The target is a metalloprotease from Caudoviricetes.

Target sequence: MPDHLKSKLFDSGMKLYVGKRADETPGWAEHAKATGAKSTDKIADGREIGSLSFYMGSRNEIFISVHHPGGSVNVYVHEMGHAVDYQIIGDGRLVSNDPDWIKLHTDHILNNPLINSYYRGGPSGKNAASGRKELFAEGFAIYNKHGIIGLRGFVGSREVADMMVAVWKRYGVVQ

Starting nanobody, numbered sequentially rather than by an antibody scheme: QVQLVESGGGLVQPGRSLRLSCAASGYDSENEPMAWYRQAPGKQRELVASIFLEVSTKYADSVKGRFTISRDNGKNTVYLQMNSLKPEDTAVYYCNVGEGRYWGQGTQVTVSS

Here is the predicted structure of the unmutated complex.
């Protein structure tokens, strides 16, 4: 992950909590109080909230559940990808809501059966905005680990991978 | 620019129902709580209900069993179904996201004979 992004996230005061489960970390009590989350509540794909890895934008916190890795090539960089998506513009807008990102997702990802439904529509498979965020975060993790070759493999298209990188370059997500 | 637009307020008789809506734009609220607060004249603003990830809800004790919060994941919209309204529910109702960071303009609910 680029050093300027590491520095940006550090300077934002972002906190990272790591445990067997998110609900066993020191940060969990305040998270649950703030959100009303009960660790056994289940999200749309059946996973318990207390077992997730996630980034909480309003609190600027990452939680990592090391016993429930979720399939990312790197869960730490995936969640940092969410933080970058949320923070890099600086005014509450997401990079994954950029018109070009919306278009690439709508035209090439949303109805592509070769792409895991999580990246098309999030945990439910049916929420396009959630899918755009997950595509951003996992694409970010794959690009940082494997470069453009890995990204092309992830989305099954050289053109789509190039569109993703073009958006990232415009915002300084990649160099 | 983050915008929160509330709707659905009005004047109703005790025992009736209203449904409030709040549409958020310019802010990603999916992984954030969305909440309804209310403020009656001369009182501090208080939490009425909040919802996180469509499943984790909180309610003020005074509204439990009468009010239901819900959200539409695809539309960045939160709803408050208010049943069995009482005069004590009279207030301006405010939508909130970002744990107090962004507020709507409010919608008046008046419960009166």
């Amino acid at each position: 992950m680029p050093d300027h992004l590491k520095s940006k996230l550090f300077d934002s005061g972002m906190k990272l909590y790591v445990g067997k489960r998110a609900d066993e970390t020191p940060g969990w009590a305040e998270h649950a109080k703030a959100t009303g989350a009960k660790s056994t509540d289940k999200i749309a794909d059946g996973r318990e909230i207390g077992s997730l890895s996630f980034y909480m934008g309003s609190r600027n916190e990452i939680f990592i559940s090391v016993h429930h890795p979720g399939g990312s090539v790197n869960v730490y960089v995936h969640e940092m990808g969410h933080a970058v998506d949320y923070q890099i513009i600086g005014d509450g807008r997401l990079v994954s809501n950029d018109p070009d990102w919306i278009k690439l997702h709508t035209d090439h990802i949303l109805n592509n059966p070769l792409i895991n439904s999580y990246y098309r529509g999030g945990p439910s498979g049916k929420n396009a905005a959630s899918g755009r965020k997950e595509l951003f975060a996992e694409g970010f993790a794959i690009y940082n680990k494997h470069g453009i070759i890995g990204l092309r493999g992830f989305v099954g298209s050289r053109e789509v991978a190039d569109m993703m990188v073009a958006v990232w370059k415009r915002y300084g997500v990649v160099q | 620019q983050v915008q929160l637009v509330e709707s659905g307020g009005g004047l109703v008789q005790p025992g009736r129902s209203l449904r409030l809506s709040c549409a958020a734009s310019g802010y990603d609220s999916e992984n954030e709580p969305m909440a309804w607060y209310r403020q009656a004249p001369g009182k501090q603003r208080e939490l009425v209900a909040s919802i996180f990830l469509e499943v984790s809800t909180k309610y003020a004790d005074s509204v439990k069993g009468r009010f239901t919060i819900s959200r539409d994941n695809g539309k960045n919209t939160v709803y408050l179904q208010m049943n069995s309204l009482k005069p004590e529910d009279t207030a301006v109702y405010y939508c909130n996201v970002g744990e107090g960071r962004y507020w709507g303009q409010g919608t008046q609910v008046t419960v009166s004979s």

All structures and changes in binding described here are computed by a model, not measured.

We begin with E99Y, in the binder's CDR3, where Glu99 rests against the target's Arg59 and forms a salt bridge with it. In this model, the mutation appears to leave the binder worse at binding the target. Tyr99 touches Arg59 and Ala34 of the target, but the salt bridge is gone, as is the hydrogen bond from binder Arg101 to target Tyr86. The added surface probably cannot repay these polar losses, and the starting design remains the parent.

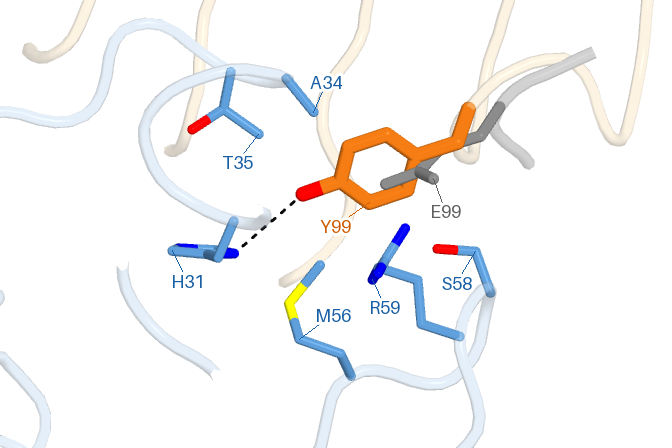
E99Y near target Ala34 and Arg59, with the old side chain in gray, the new one in orange and target residues in blue. In every panel, a dashed line is a polar contact in that particular model; a bond that most other predictions lack is treated as absent in the text.

K58N changes a CDR2 lysine that lies against the target's Gly36 and hydrogen-bonds to the backbone of its Lys33. For this variant, binding is predicted to improve. Asn58 bonds to the backbone of Gly36 instead, and binder Ser56 gains contact with target Lys38. A short, neutral amide may suit this stretch, which is flanked by target lysines, better than a long, positive side chain. The variant becomes the parent.

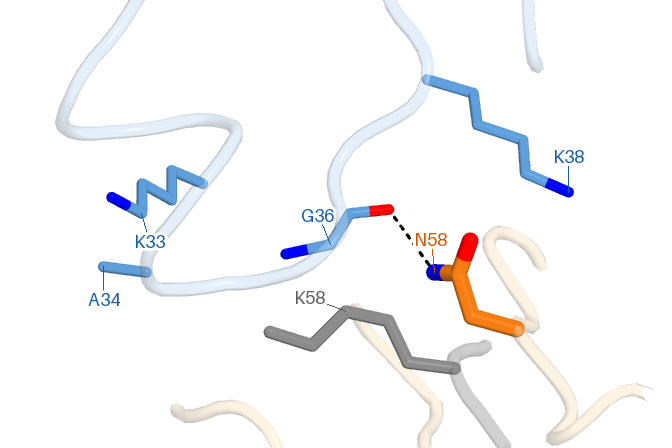
K58N with target Lys33, Ala34, Gly36 and Lys38.

E32D shortens a CDR1 glutamate that touches the target's Ser58 and hydrogen-bonds to both its side chain and its backbone. The predicted affinity trails that of the parent. Asp32 keeps the same interactions, and binder Glu30 even gains contact with target Lys133, so the contacts do not explain the decline. The parent keeps Glu32.

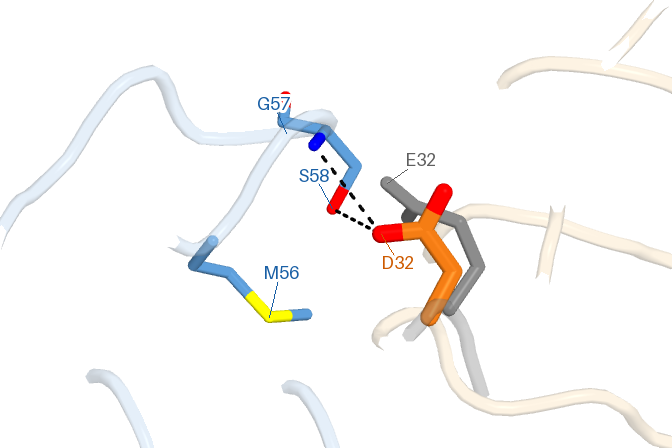
E32D with target Met56, Gly57 and Ser58.

Next door in CDR1, P33L replaces a proline that sits against the target's Thr35. In the model, the mutation appears to make the binder far worse at binding, and it is dropped. No reliable placement is found for the variant, so there are no new contacts to read. Proline restricts the backbone, and that restriction may help shape the loop.

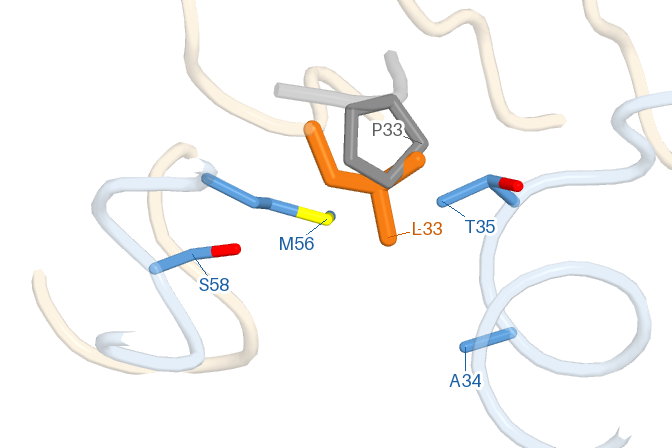
P33L with target Ala34, Thr35, Met56 and Ser58.

L53S alters a CDR2 leucine that nestles against the target's Ile43 and Ile49. Binding is expected to deteriorate. Ser53 only grazes the isoleucines, and binder Asp28 loses contact with target Leu94. A small hydroxyl side chain is likely a poor substitute for leucine on this greasy patch, and Leu53 stays.

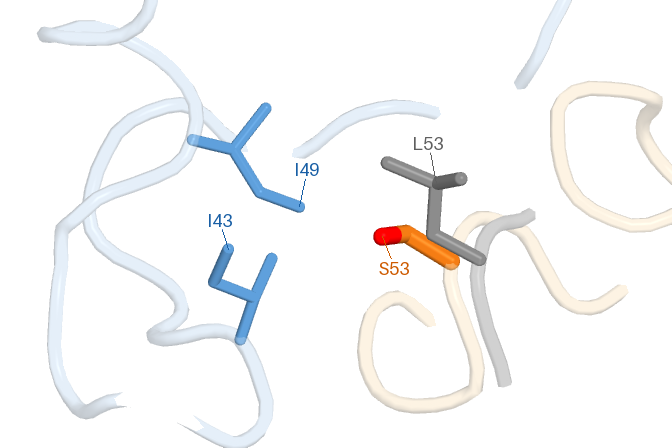
L53S with target Ile43 and Ile49.

F52L removes the aromatic ring that CDR2 lays against the target's His31, Thr35 and Ala37. The computed affinity falls far below the parent's, and the complex can no longer be modelled with confidence. Leucine is still hydrophobic, which suggests that the size or flat shape of the ring matters too. Phe52 is retained.

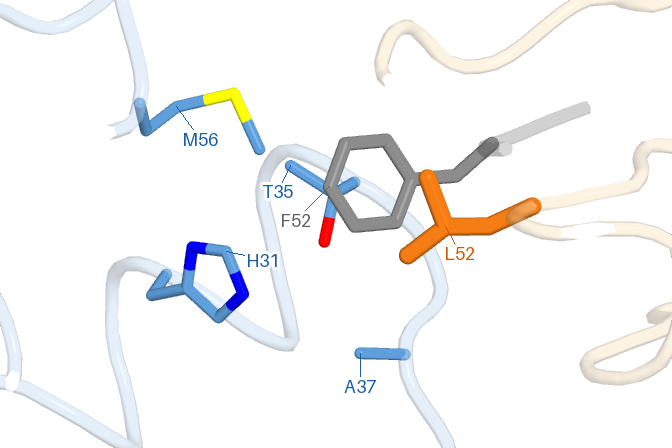
F52L with target His31, Thr35, Ala37 and Met56.

N58I returns to binder position 58, where the asparagine hydrogen-bonds to the backbone of target Gly36. In the model, this leaves the binder worse at binding. Ile58 touches the target's Thr35 and Gly36, but its side chain cannot hydrogen-bond, and binder Ser56 and Thr57 lose their bonds to target Lys38. Elsewhere, binder Pro33 reaches target Met56 and binder Glu99 bonds to target Ser58. These gains apparently do not offset the loosening of CDR2, so Asn58 stays.

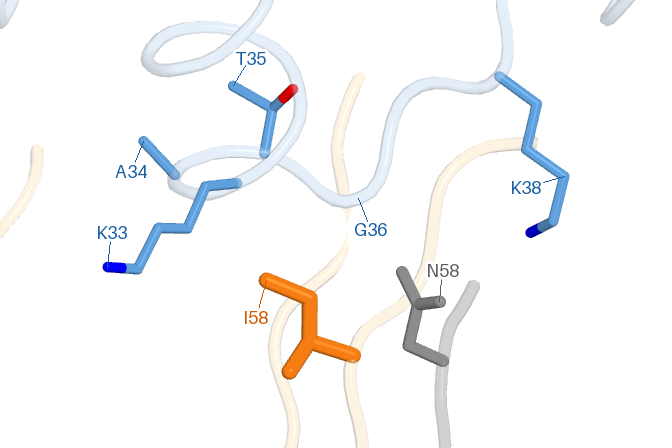
N58I with target Thr35, Gly36 and Lys38.

E32L puts a hydrocarbon in place of the CDR1 carboxylate that hydrogen-bonds to target Ser58. For this variant, binding is predicted to weaken. Leu32 still touches the serine but forms no bond with it. Binder Glu30 gains a hydrogen bond to target Asn127, while binder Asp28 loses close contact with target Lys133. The site seems to call for a hydrogen-bond acceptor, and the mutation is discarded.

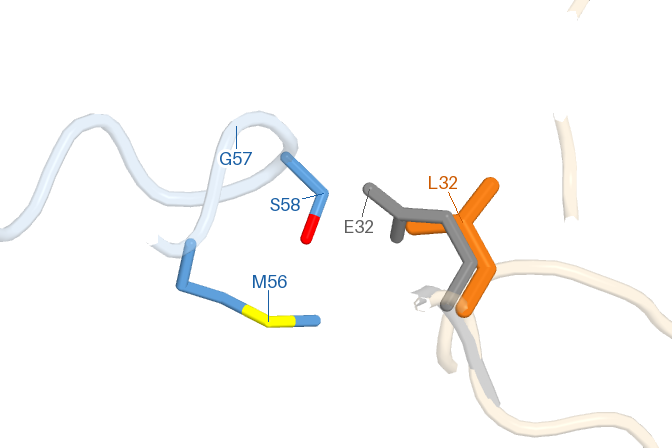
E32L with target Met56, Gly57 and Ser58.

V55N changes a CDR2 valine that leans on the target's Asp41. The predicted affinity is far lower than the parent's, and no dependable bound arrangement emerges. Although a polar group might look appropriate beside an aspartate, target Ile49 is also near, and the compact, nonpolar valine may fit this space better. The parent is unchanged.

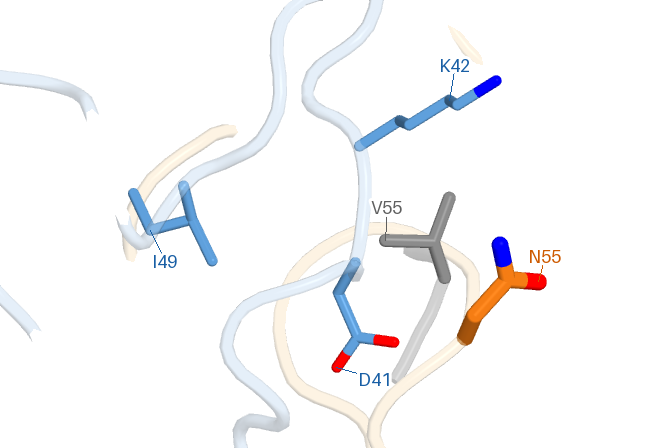
V55N with target Asp41, Lys42 and Ile49.

P33I tries a beta-branched residue in place of the CDR1 proline that touches target Thr35. The binder is predicted to bind less well. Ile33 reaches the target's Ala34, Thr35 and Met56, and binder Asn58 gains a bond to the backbone of target Lys33. However, binder Glu32 and Ser56 each give up a hydrogen bond, and binder Phe52 slips off target Ala37. Together with P33L, this suggests that proline positions the surrounding residues better than a bulkier hydrophobic group does. Pro33 stays.

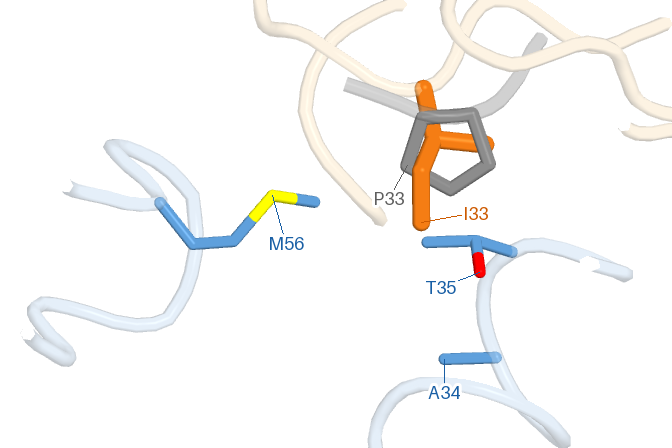
P33I with target Ala34, Thr35 and Met56.

S56G strips the side chain from a CDR2 serine that touches the target's Ala37 and Lys38 and hydrogen-bonds to its Asp41 and the Lys38 backbone. Binding is expected to deteriorate sharply, and the model cannot settle on a position for the binder. Glycine has no hydroxyl to offer and makes the backbone more flexible, either of which could be responsible. The serine is kept.

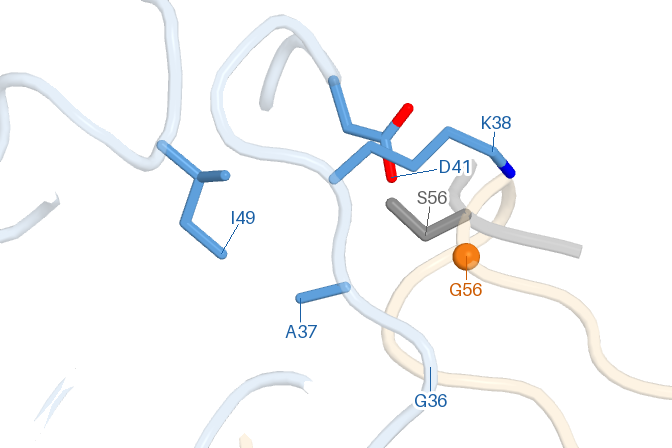
S56G with target Ala37, Lys38 and Asp41.

N31Y enlarges a CDR1 asparagine that only brushes the target's Met56 and Lys133. The predicted affinity exceeds that of the parent. Tyr31 lies against Phe54 in a strand of the target, and binder Val55 gains contact with target Lys42. The ring probably buries surface that asparagine left unused. This variant, K58N+N31Y, becomes the parent.

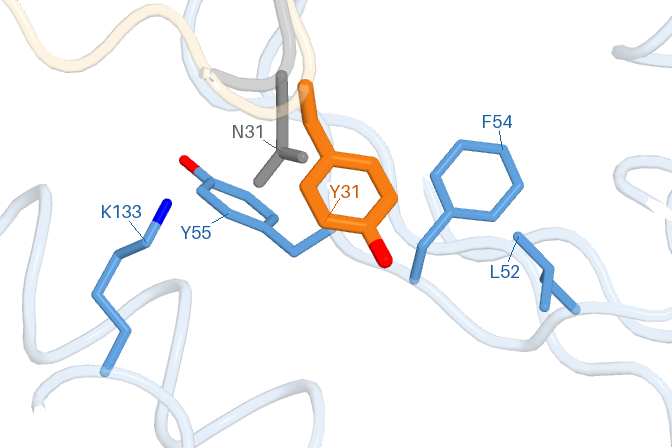
N31Y with target Leu52, Phe54, Tyr55 and Lys133.

E54D shortens the binder's Glu54, a CDR2 residue with no persistent contact with the target. In this model, the mutation appears to leave the binder much worse at binding, with no trustworthy placement. Contacts cannot account for this, though aspartate might favor a different loop conformation. Glu54 is retained.

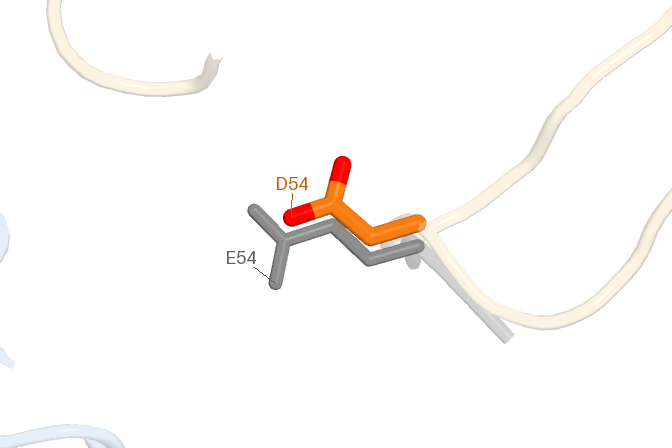
E54D, with no target residue close enough to be drawn.

D28N neutralizes a CDR1 aspartate that touches the target's Leu94 and Lys133 and forms a salt bridge with the lysine. Modelled binding suffers greatly. Asn28 still touches Lys133 and hydrogen-bonds to it, but the salt bridge and the Leu94 contact disappear, and binder Val55 leaves target Lys42. Since the two side chains are nearly the same size, the lost charge is the likeliest cause. Asp28 stays.

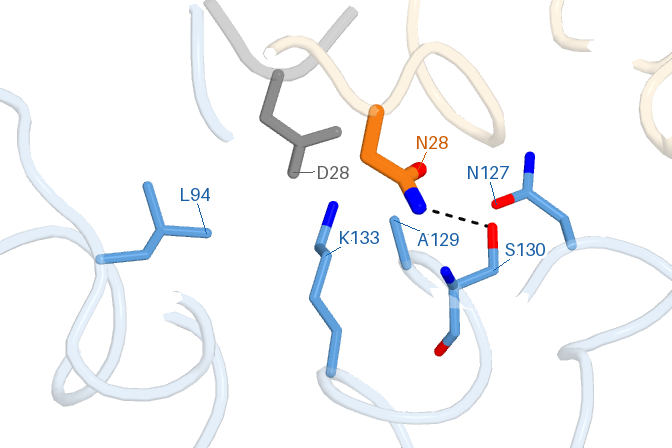
D28N with target Leu94, Ala129, Ser130 and Lys133.

F52S puts a small polar residue in place of the CDR2 phenylalanine, which in this parent contacts the target's His31, Thr35, Ala37 and Ile49. The computed affinity trails the parent's by a wide margin, and the variant has no convincing docked structure. As with F52L, the likely problem is the loss of a broad ring that spans several target residues. The mutation is dropped.

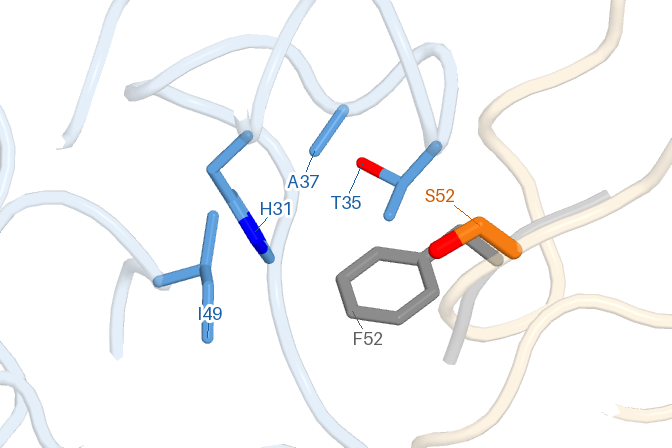
F52S with target His31, Thr35, Ala37 and Ile49.

S56F introduces a ring where the CDR2 serine touches the target's Ala37 and Lys38 and bonds to its Asp41 and the Lys38 backbone. In the model, the binder appears to become far worse at binding, and its position on the target is uncertain. Phenylalanine may crowd this target loop and, like glycine, lacks the hydroxyl. Both results point to a need for a small polar side chain, so Ser56 remains.

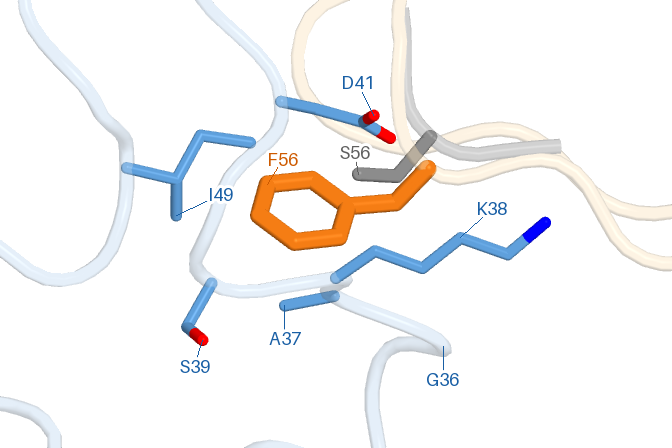
S56F, laid onto the parent's pose, with target Ala37, Lys38, Asp41 and Ile49.

E32D is now made in the parent carrying Tyr31, where binder Glu32 still touches target Ser58 and bonds to its side chain and backbone. For this variant, binding is predicted to improve. The binder shifts on the target, and Asp32 keeps the bond to the Ser58 backbone while touching and hydrogen-bonding to target Tyr86. Binder Tyr31 leaves target Phe54 for Tyr55 and forms a backbone-to-backbone hydrogen bond with target Gly57. Binder Asp28 trades target Leu94 for Ala129, and binder Pro33 leaves target Thr35.

The same mutation was unfavorable beside Asn31, and the two parents differ only at that position. The shorter acid therefore seems to help only when the tyrosine is present, perhaps by letting the ring settle into a new site. K58N+N31Y+E32D becomes the parent.

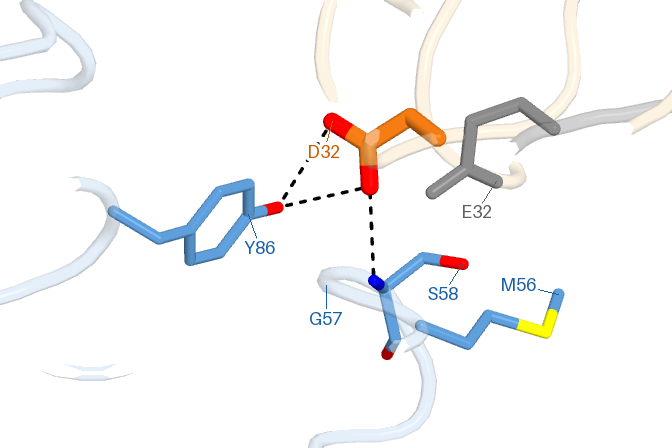
E32D with target Gly57, Ser58 and Tyr86.

Y27G removes a CDR1 ring that makes only glancing contact with the target's Tyr86, Gly92 and Asn97. The predicted affinity is far below that of the parent. Gly27 is likewise only loosely in touch with the target, but the binder shifts again. Its Tyr31 returns to target Phe54, giving up Tyr55 and the Gly57 bond, and its Asp28 leaves target Ala129. New contacts from binder Glu30 to target Pro123 and binder Pro33 to target Thr35 evidently do not compensate. Tyr27 may brace the loop in a way that glycine cannot, and it is kept.

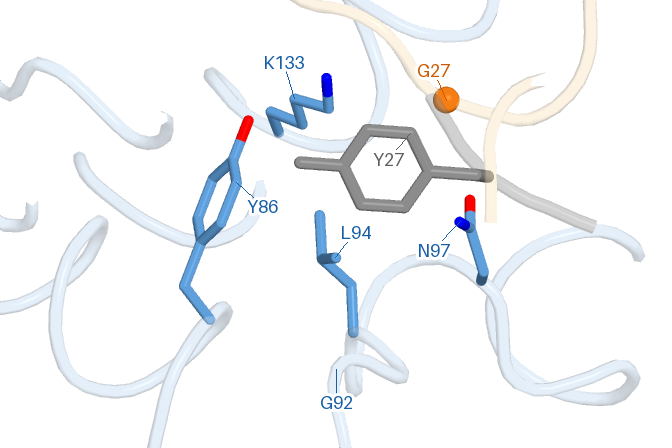
Y27G with target Tyr86, Gly92, Asn97 and Lys133.

The best design overall is K58N+N31Y+E32D. It is predicted to bind far better than the starting nanobody, although confidence in its modelled interface is only moderate.

Final sequence: QVQLVESGGGLVQPGRSLRLSCAASGYDSEYDPMAWYRQAPGKQRELVASIFLEVSTNYADSVKGRFTISRDNGKNTVYLQMNSLKPEDTAVYYCNVGEGRYWGQGTQVTVSS

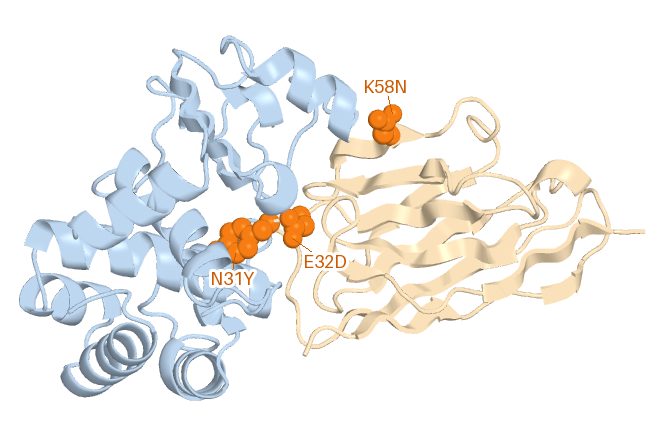
The final complex, with the target in pale blue, the binder in pale orange and the side chains changed by K58N+N31Y+E32D as orange spheres.

For this target, the predictions favor a CDR1 that combines acidic side chains with a well-seated aromatic ring. In the final model, binder Asp28 and Glu30 form salt bridges with target Arg132 and Lys133, respectively. Binder Tyr31 sits among the target's Tyr55, His82, Asp85, Tyr86, Leu94 and Lys133, hydrogen-bonding to His82 and Asp85. Beside it, position 32 does best as aspartate, bonded to target Tyr86 and the Ser58 backbone, whereas glutamate is preferred when position 31 is asparagine.

In CDR2, the predictions favor phenylalanine at position 52, against the target's His31, Thr35, Phe54 and Met56, and aliphatic side chains at 53 and 55. They also favor a small hydroxyl at 56 and a short amide at 58, which in the final model bonds to the backbone of target Lys33 and Ala34. In CDR3, glutamate at 99 pairs with target Arg59.

The changes to avoid, by these predictions, are removing the charge at binder position 28 or 99, losing the ring at 52, making 53 or 55 polar, putting hydrocarbon at 32 or 58, and replacing Ser56 with glycine or a bulky ring. The binder's Tyr27, Pro33 and Glu54 are also best preserved despite having little or no contact with the target, possibly because they hold the loops in shape.